# Reading an Interface: Mutations in a Minibinder Against Cytochrome c2

Our target is cytochrome c2 from Rhodobacterales, a small haem protein that carries electrons. Our binder is a 67-residue minibinder. Every structure and every outcome here is computed: we are told how binding is predicted to change, and nobody has measured it.

Target: MKSMSFTIAAMALFAAPAFAESHVSGDAAAGESVFNQCQACHVVTNDEGETLAGRAGRTGPNLYGIEGRTAGTVEDFRYSSSMVEAGEAGLAWNEEDFAAYTQDPTGFLREYLDDSGARGKMAFKLRSEDDAKNVYAYIVSLGGGTPMEEAEEGSGS

Starting binder: QNLYPNIWDDEDAFMAVQKVLIRMFQIGNYEEREDEYRQELKEYGLGDEYLDELKEQYEEFRKEYYQ

The predicted pose of the binder on its target:
């Protein structure tokens, strides 16, 4: 039976490691190869202006910091109205939504918004969920994102 | 010269540019389909300057990728 031992110290210590519990299940090393398909349109350029991945893609937003970022909010890119609306409705990127979006961008937005008229501005589609999760892991490994927080973890933000 | 701000609000033209560029990367060249790409861009009112820009972007990738 569950002992209600009030040794509370363990809970306090685990609050800090909550950041290590990111919901990233893909293989970042495999994702680096998948990113070759993304760099036609995307770069990963950090806040200091260093390009960590890609070269000069300008038809898609910078992907640096995508984990936890509200959809449709990169300043140097003009999103479709549907993507902005999705962000206003609460879409913030995580592995599952990124994987669904990259496999069918317009279909994802139509489902998310319940709007058959919704449209994205990304013509590319990844072929598999595994590729999508792998490239997400790669992009997240380059830094700048905010992992999804669990209940009672780091809520002192 | 950055041509993309000129078409950011024309979503059909913008995605046509993306599709041509994506096909260059997927096929690994542009030479065999250059006339097809030119015509596709022209259907959205996009002149040869857009095709030239996409070829330049792909050539930068090709040079780096095949080293």
């Amino acid at each position: 039976m569950k002992s209600m031992s009030f040794t509370i110290a363990a809970m306090a210590l685990f609050a800090a490691p909550a950041f290590a519990e990111s919901h990233v299940s893909g293989d970042a090393a495999a994702g680096e190869s998948v990113f070759n398909q993304c760099q036609a349109c995307h770069v990963v350029t950090n806040d200091e202006g260093e390009t960590l991945a890609g070269r000069a893609g300008r038809t898609g937003p910078n992907l640096y910091g995508i984990e936890g970022r509200t959809a449709g909010t990169v300043e140097d890119f003009r999103y479709s109205s549907s993507m902005v609306e999705a962000g206003e409705a609460g879409l913030a990127w995580n592995e599952e939504d990124f994987a669904a979006y990259t496999q069918d961008p317009t279909g994802f937005l139509r489902e998310y918004l319940d709007d058959s008229g919704a449209r994205g501005k990304m013509a590319f589609k990844l072929r598999s969920e595994d590729d999508a999760k792998n490239v997400y892991a790669y992009i997240v490994s380059l830094g700048g994102g905010t992992p999804m927080e669990e209940a009672e973890e780091g809520s002192g933000s | 010269q950055n041509l993309y701000p000129n078409i950011w609000d024309d979503e059909d033209a913008f995605m046509a540019v993306q599709k041509v560029l994506i096909r260059m990367f997927q096929i690994g060249n542009y030479e065999e389909r250059e006339d097809e790409y030119r015509q596709e861009l022209k259907e959205y009112g996009l002149g040869d300057e857009y095709l030239d820009e996409l070829k330049e972007q792909y050539e930068e990738f090709r040079k780096e990728y095949y080293q």

Look at the site first. On the target it is mostly loops, and it is rich in positive charge: Arg55, Arg58, Arg78, Arg119 and Lys121. Between these lie smaller or greasier spots, including Ala40, Thr59, Phe77, Ala123 and Phe124. The starting binder covers them with an N-terminal stretch (Tyr4, Trp8, Asp9), helix 2 (residues 11 to 25) and helix 4 (Glu60, Phe61, Glu64).

The starting binder is our first baseline. A mutant replaces it only if it is predicted to bind better; otherwise the next mutant is built on the same baseline. Try to answer each question before reading on.

## 1. N2Q and Q18N

We introduce N2Q and Q18N together. What happens to binding?

Prediction: Binding decreases, and the baseline stays. In the baseline, the binder's Gln18 side chain hydrogen-bonds to the target backbone at Thr59, Lys121 and Ala123, while Asn2 only grazes Arg58. In the mutant, neither new side chain has a position the model is sure of. Asn18 is one carbon shorter than Gln, so it may not reach as far, but the paired mutations can't be separated.

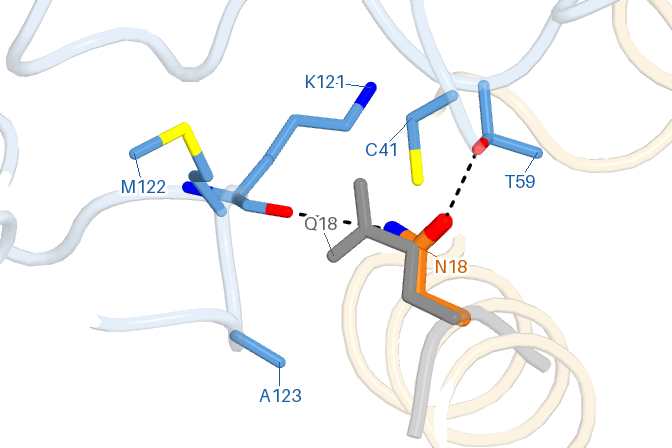
Q18N in close-up, with the old side chain in gray, the new one in orange and target residues including Thr59, Lys121 and Ala123 in blue. In every panel, a dashed line is a polar contact in that particular model; some don't hold up in repeat predictions, and the text doesn't count them.

## 2. W8E and Q57E

Where does the W8E, Q57E mutant stand relative to the baseline in binding the target?

Prediction: Far ahead of it, so both mutations are carried forward. Trp8 rests against the target's Phe77 and Arg78. Glu8 gives up Phe77 but forms a salt bridge with Arg78, and the binder's backbone here keeps its hydrogen bond to Lys121. On helix 4, Gln57 hardly meets the target, whereas Glu57 forms salt bridges with Arg55 and Arg58. Two new acids facing arginines probably explain the gain, though we can't say how much each contributes.

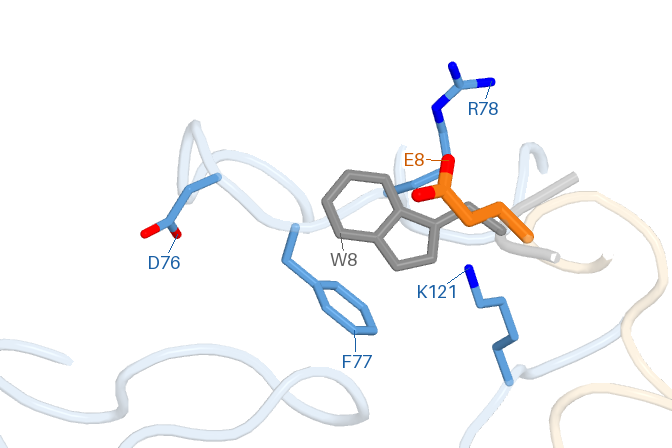
W8E in close-up, with the target's Phe77, Arg78 and Lys121.

## 3. E64W

How does E64W change affinity for the target?

Prediction: It probably raises it, and Trp64 joins the baseline. Glu64, on helix 4, has no lasting contact with the target in the current baseline. Trp64 lies against Arg55, and elsewhere the binder's Glu11 picks up a salt bridge with Arg119. A likely reason is that a large aromatic side chain offers Arg55 a broad surface.

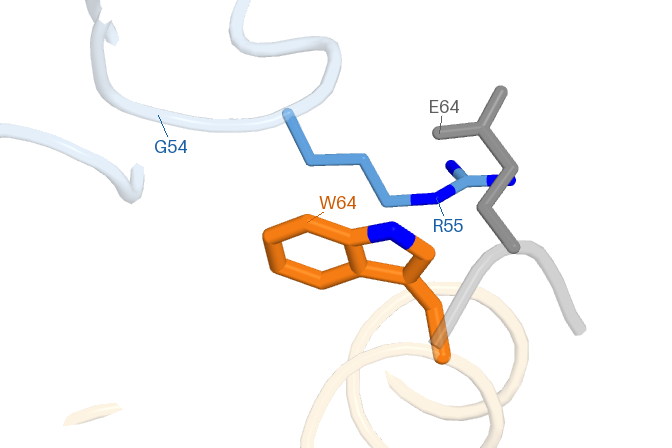
E64W in close-up, with the target's Gly54 and Arg55.

## 4. F61L

Does F61L improve or worsen binding to the target?

Prediction: It worsens it badly, so Phe61 stays. Phe61 sits on helix 4 against the target's Gln39 and Arg55. Leu61 still meets Arg55 but trades Gln39 for Ala40. Further away, Tyr65 gains contact with Asn36, while Glu11 loses its salt bridge with Arg119 and Phe25 loses Gln39. Leucine is smaller and has no ring, which probably leaves this patch less well covered.

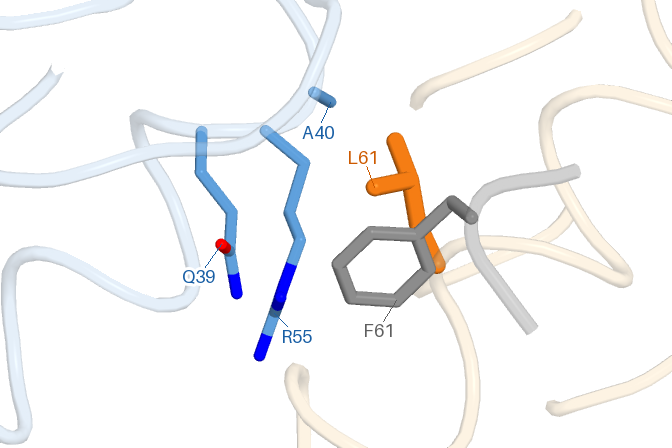
F61L in close-up, with the target's Gln39, Ala40 and Arg55.

## 5. E60W

If we introduce E60W, should we expect the binder to improve?

Prediction: No, expect a steep decline; the baseline is unchanged. Glu60 only just meets Arg55, while Trp60 rests squarely against it. More contact, yet a worse prediction! Perhaps the negative charge near Arg55 matters more here than the added surface. Compare position 64, one helical turn along, where tryptophan is favored: the same residue can suit one position and not its neighbor.

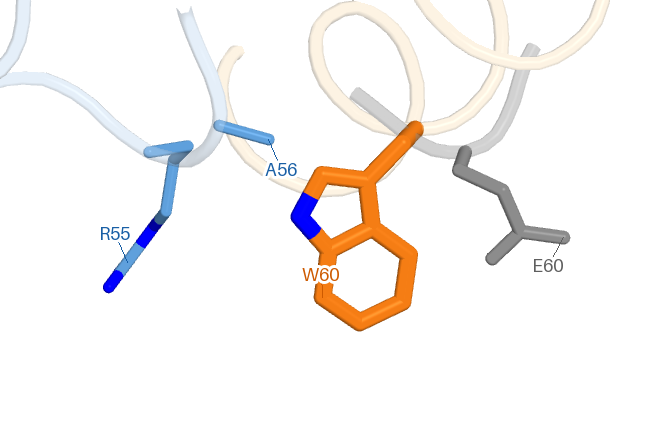
E60W in close-up, with the target's Arg55 and Ala56.

## 6. E8Q and D9W

How does the E8Q, D9W mutant fare against the target compared with the baseline?

Prediction: It fares much worse, and both acids stay. In the baseline, Glu8 and Asp9 each form a salt bridge with Arg78. The mutant has neither negative charge, and the model can't settle where Gln8 or Trp9 sits. Losing both charges beside an arginine is a plausible cause, but this pair doesn't show which loss matters.

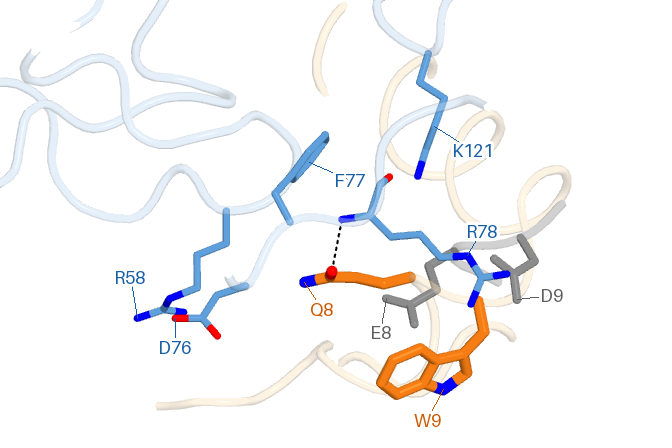
E8Q and D9W in close-up, with target residues including Arg58, Phe77, Arg78 and Lys121.

## 7. D12I and L21A

We introduce D12I and L21A, both on helix 2. What happens to binding?

Prediction: Binding drops sharply, and the baseline stays. Asp12 makes a salt bridge with the target's Arg119; Ile12 has no charge and merely brushes it. Leu21 lies against Ala40, and the smaller Ala21 scarcely reaches it. Glu57 and Glu60 gain contacts with Arg58 and Ala56, but these don't rescue the mutant. Lost charge and lost greasy surface could both contribute.

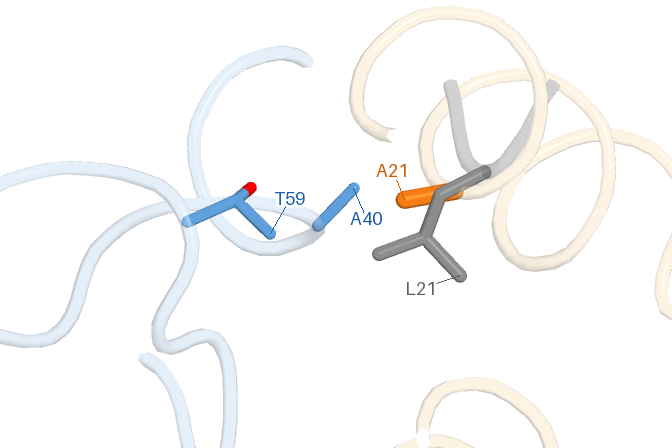
L21A in close-up, with the target's Ala40 and Thr59.

## 8. L21Y

Where does the L21Y mutant stand relative to the baseline in binding the target?

Prediction: Far behind it, so Leu21 remains. This time position 21 changes alone. Leucine sits against Ala40, but the model finds no dependable placement for tyrosine. Tyrosine is bulkier and carries a polar hydroxyl, so it may simply not fit where leucine does.

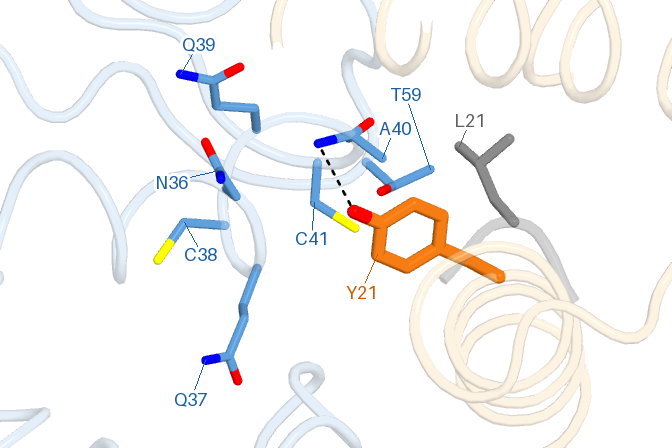
L21Y in close-up, with target residues including Gln39, Ala40, Cys41 and Thr59.

## 9. E8Q and M15Y

How does the pair E8Q and M15Y change affinity for the target?

Prediction: It probably lowers it by a wide margin; the baseline holds. Gln8 still meets Arg78, keeps the backbone hydrogen bond to Lys121 and even adds another bond to that lysine. What it can't keep is the salt bridge with Arg78, because glutamine is neutral. Met15 touches Lys121 and Ala123, while Tyr15 keeps only Ala123. Glu11 also loses Lys121, and Phe25 loses Gln39. The two mutations share the blame.

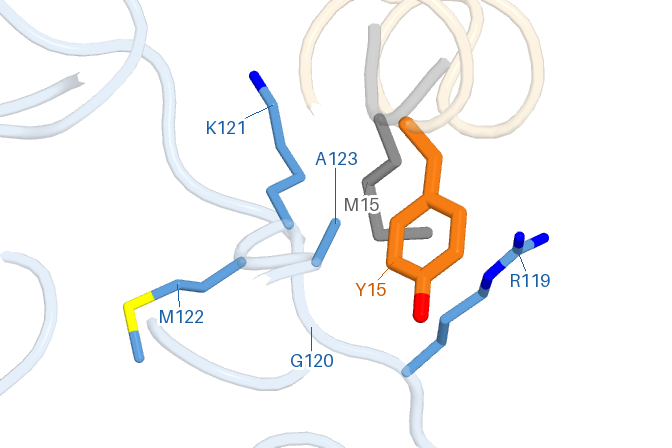
M15Y in close-up, with target residues including Arg119, Lys121 and Ala123.

## 10. E53Y and W64S

Do E53Y and W64S together improve or worsen binding to the target?

Prediction: They worsen it greatly, and the baseline stays. Glu53, on helix 4, forms a salt bridge with Arg58; Tyr53 has no lasting contact with the target. Ser64 still touches Arg55 and gains a hydrogen bond to it, but it is far smaller than tryptophan. A lost charge pair and a lost aromatic surface are both reasonable suspects.

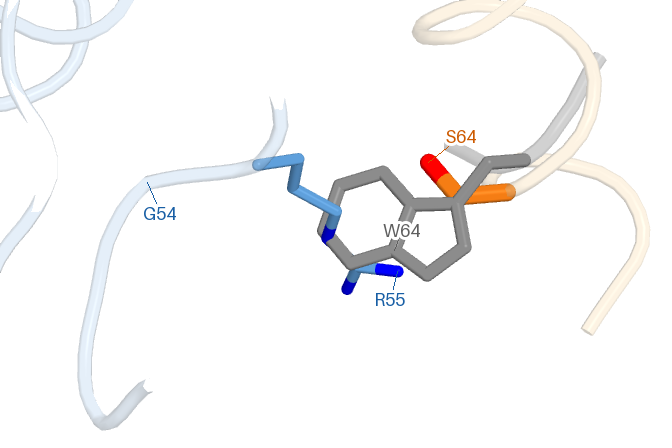
W64S in close-up, with the target's Gly54 and Arg55.

## 11. Q18R and E60S

If we introduce Q18R and E60S, should we expect the binder to improve?

Prediction: No, expect a large decline, with no change to the baseline. Gln18 lies against Cys41, and its side chain hydrogen-bonds to the target backbone at Thr59, Lys121 and Ala123. Neither Arg18 nor Ser60 is placed reliably. Arg18 puts a positive charge near Lys121, and Ser60 removes a negative one near Arg55, so both changes may run against the site's charge.

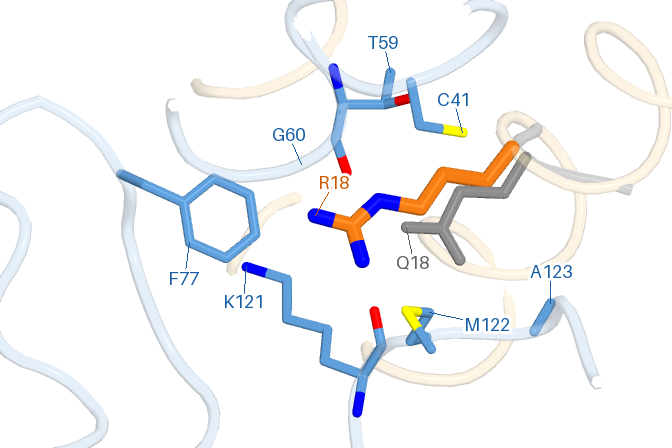
Q18R in close-up, the mutant laid onto the earlier design's pose, with target residues including Thr59, Lys121 and Ala123.

## 12. N2S and F25Y

How does the N2S, F25Y mutant fare against the target compared with the baseline?

Prediction: It fares better, and both mutations are carried forward. Yet the contacts hardly move. Ser2 keeps the hydrogen bond to Arg58 that Asn2 makes, and Tyr25 rests on Gln39 and Ala40 just as Phe25 does. The listed contacts therefore don't explain the gain, or tell us which mutation brings it.

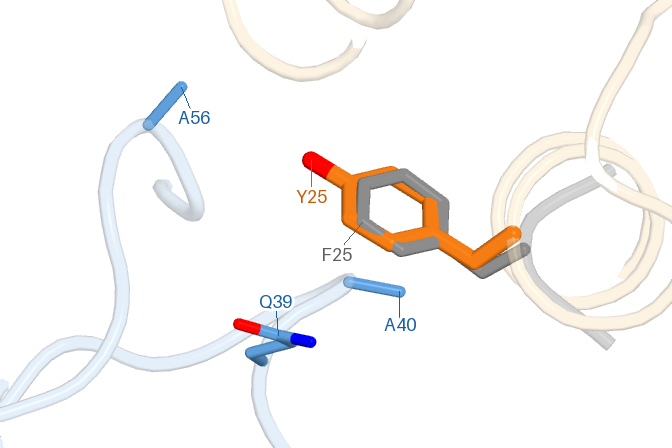
F25Y in close-up, with the target's Gln39, Ala40 and Ala56.

## 13. M15Y and L21A

We introduce M15Y and L21A. What happens to binding?

Prediction: Binding falls steeply, and the baseline stays. That may surprise you, because Tyr15 keeps all of Met15's contacts (Lys121, Met122, Ala123), adds Gly120, and hydrogen-bonds to the backbone there. Leu21 and Ala21 both touch Ala40 only lightly. Elsewhere, Ile22 loses Cys41, while Gln18 and Phe61 gain contacts. The contact changes are mixed and don't account for so large a drop.

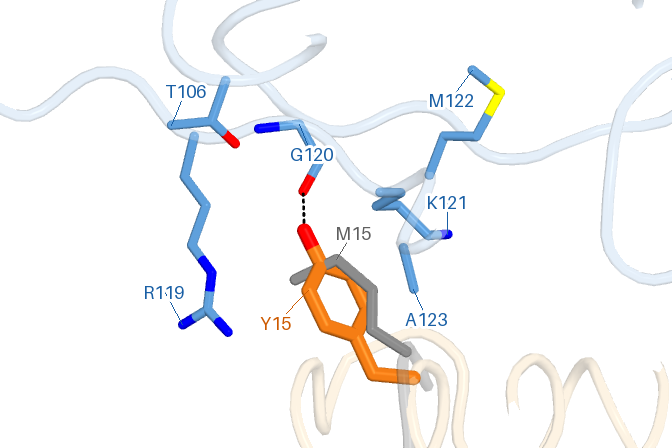
M15Y in close-up, with target residues including Gly120, Lys121, Met122 and Ala123.

## 14. E8K and I22F

Where does the E8K, I22F mutant stand relative to the baseline in binding the target?

Prediction: Well behind it; Glu8 and Ile22 stay. Glu8 pairs with Arg78, while Ile22 sits against Cys41 and Phe124. Neither replacement has a trustworthy position. Lys8 swaps a negative charge for a positive one near an arginine, which probably hurts, but the larger Phe22 may do harm too.

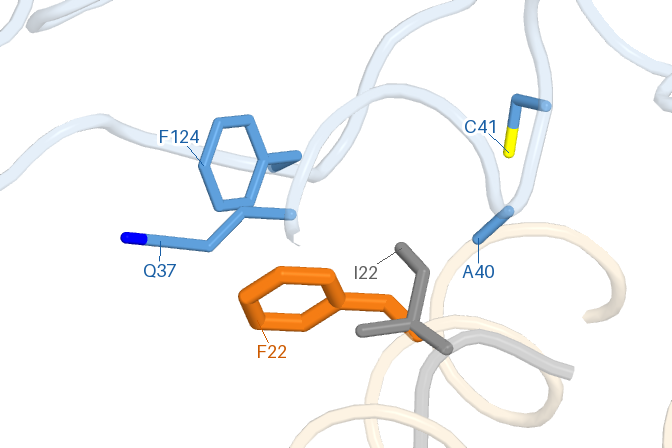
I22F in close-up, with the target's Gln37, Ala40, Cys41 and Phe124.

## 15. E8L

How does E8L change affinity for the target?

Prediction: It probably lowers it, so Glu8 stays. Here position 8 changes alone. Leu8 still touches Arg78, and the binder's backbone still hydrogen-bonds to Lys121. The salt bridge with Arg78 is what disappears, so the missing negative charge is the likeliest reason.

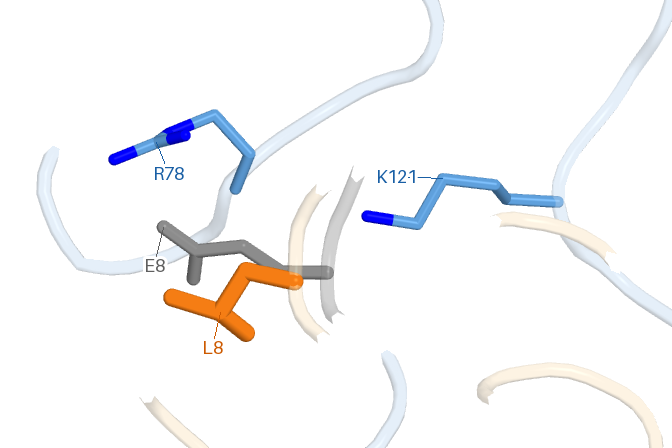
E8L in close-up, with the target's Arg78 and Lys121.

## 16. D9A

Does D9A improve or worsen binding to the target?

Prediction: Neither; it looks neutral, and the baseline keeps Asp9. Asp9's salt bridge with Arg78 is gone, and Ala9 only skims that residue. Glu8 loses its own salt bridge with Arg78 as well. The contacts don't explain why this costs so little, which is a useful warning against simply counting salt bridges.

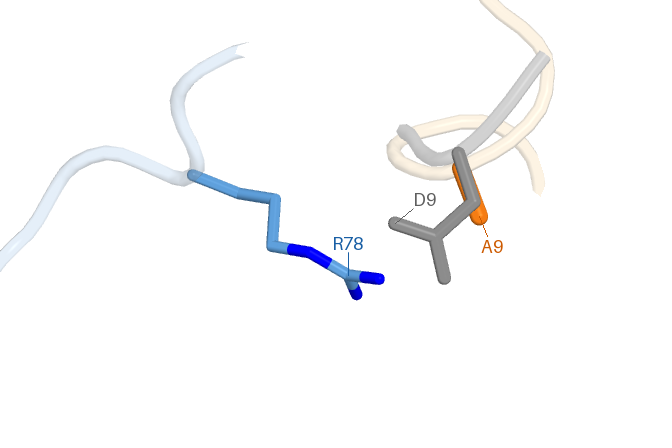
D9A in close-up, with the target's Arg78.

## 17. E8R and F14Y

If we introduce E8R and F14Y, should we expect the binder to improve?

Prediction: No, expect a severe decline; the baseline is unchanged. Tyr14 keeps Phe14's contacts with Thr59, Phe77 and Lys121, and adds a hydrogen bond to the backbone of Thr59. Arg8 keeps the backbone bond to Lys121 but brings a positive charge close to Arg78. That repulsion is a likely culprit, though F14Y isn't cleared by this test.

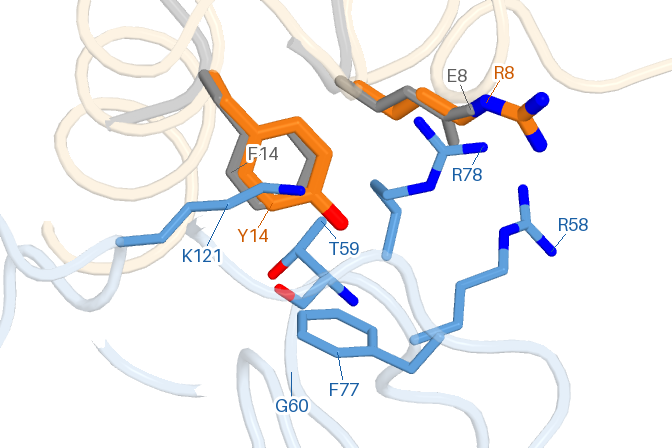
F14Y and E8R in close-up, with target residues including Thr59, Phe77, Arg78 and Lys121.

## 18. E11I

How does the E11I mutant fare against the target compared with the baseline?

Prediction: It fares better, and Ile11 is carried forward. Glu11, near the start of helix 2, rests against Lys121; Ile11 rests against Arg119 instead. Giving up an acid beside positive residues sounds like a loss, and these contacts don't explain why it is predicted to help.

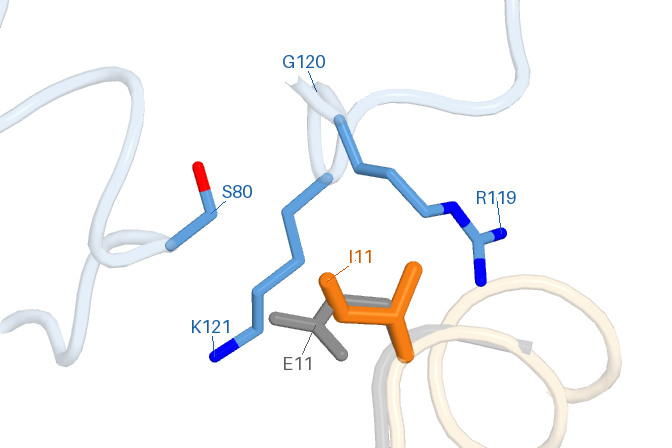
E11I in close-up, with the target's Ser80, Arg119, Gly120 and Lys121.

## 19. Y25L

We introduce Y25L. What happens to binding?

Prediction: Binding decreases markedly, so Tyr25 stays. Tyr25 covers Gln39 and Ala40, but Leu25 holds only Ala40. Other contacts shuffle: Trp64 gains Gln39 and Ile11 gains Lys121, while Tyr4 loses Arg58, Gln18 loses Cys41 and Glu60 loses Ala56. Leucine lacks the flat aromatic ring, which probably matters on this patch.

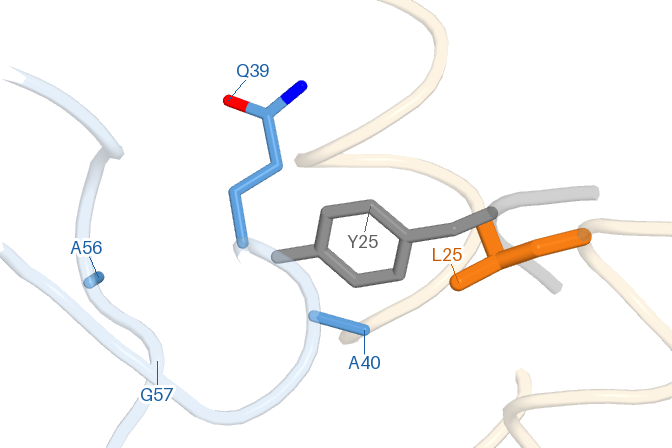
Y25L in close-up, with the target's Gln39, Ala40, Ala56 and Gly57.

## The design we finish with

The best design is the E11I mutant, which combines N2S, W8E, E11I, F25Y, Q57E and E64W. It is predicted to bind far better than the starting binder.

Final binder: QSLYPNIEDDIDAFMAVQKVLIRMYQIGNYEEREDEYRQELKEYGLGDEYLDELKEEYEEFRKWYYQ

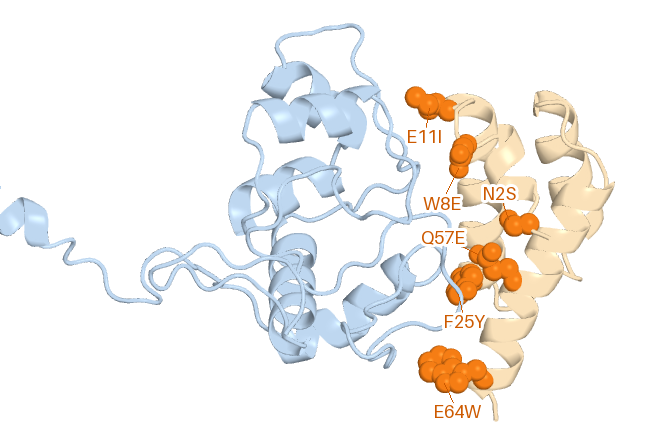
The whole final complex, with the target in pale blue, the binder in pale orange and the side chains that differ from the start as orange spheres.

## What this target wants from a binder

The predictions favor negative charge opposite the target's arginines, at particular positions. Glu8 has the clearest support: leucine alone is worse there, and mutants with glutamine, lysine or arginine all fall far behind, though each carries a second mutation. Asp9 looks replaceable by alanine. Glu60 should not become tryptophan. Asp12, Glu53 and Glu57 make sensible charge pairs, but they were only changed alongside other residues.

The region around Gln39, Ala40 and Arg55 favors well-fitted bulk. Keep an aromatic residue at 25 and phenylalanine at 61, since leucine is predicted to be much worse at either. Tryptophan suits position 64. Keep leucine at 21, where tyrosine alone does badly and alanine appears only in failing pairs.

In the middle of helix 2, Gln18 reaches the target's backbone, and both mutants that replace it do worse, again in pairs. Met15 and Ile22 are best left alone, on similarly shared evidence.

Avoid positive charge near Arg78, and don't assume that more contact means better binding: Trp60 and Tyr15 both gain contacts in mutants that are predicted to be much worse. Nor is every acid precious, since Ile11 is favored over Glu11 for reasons the contacts leave open.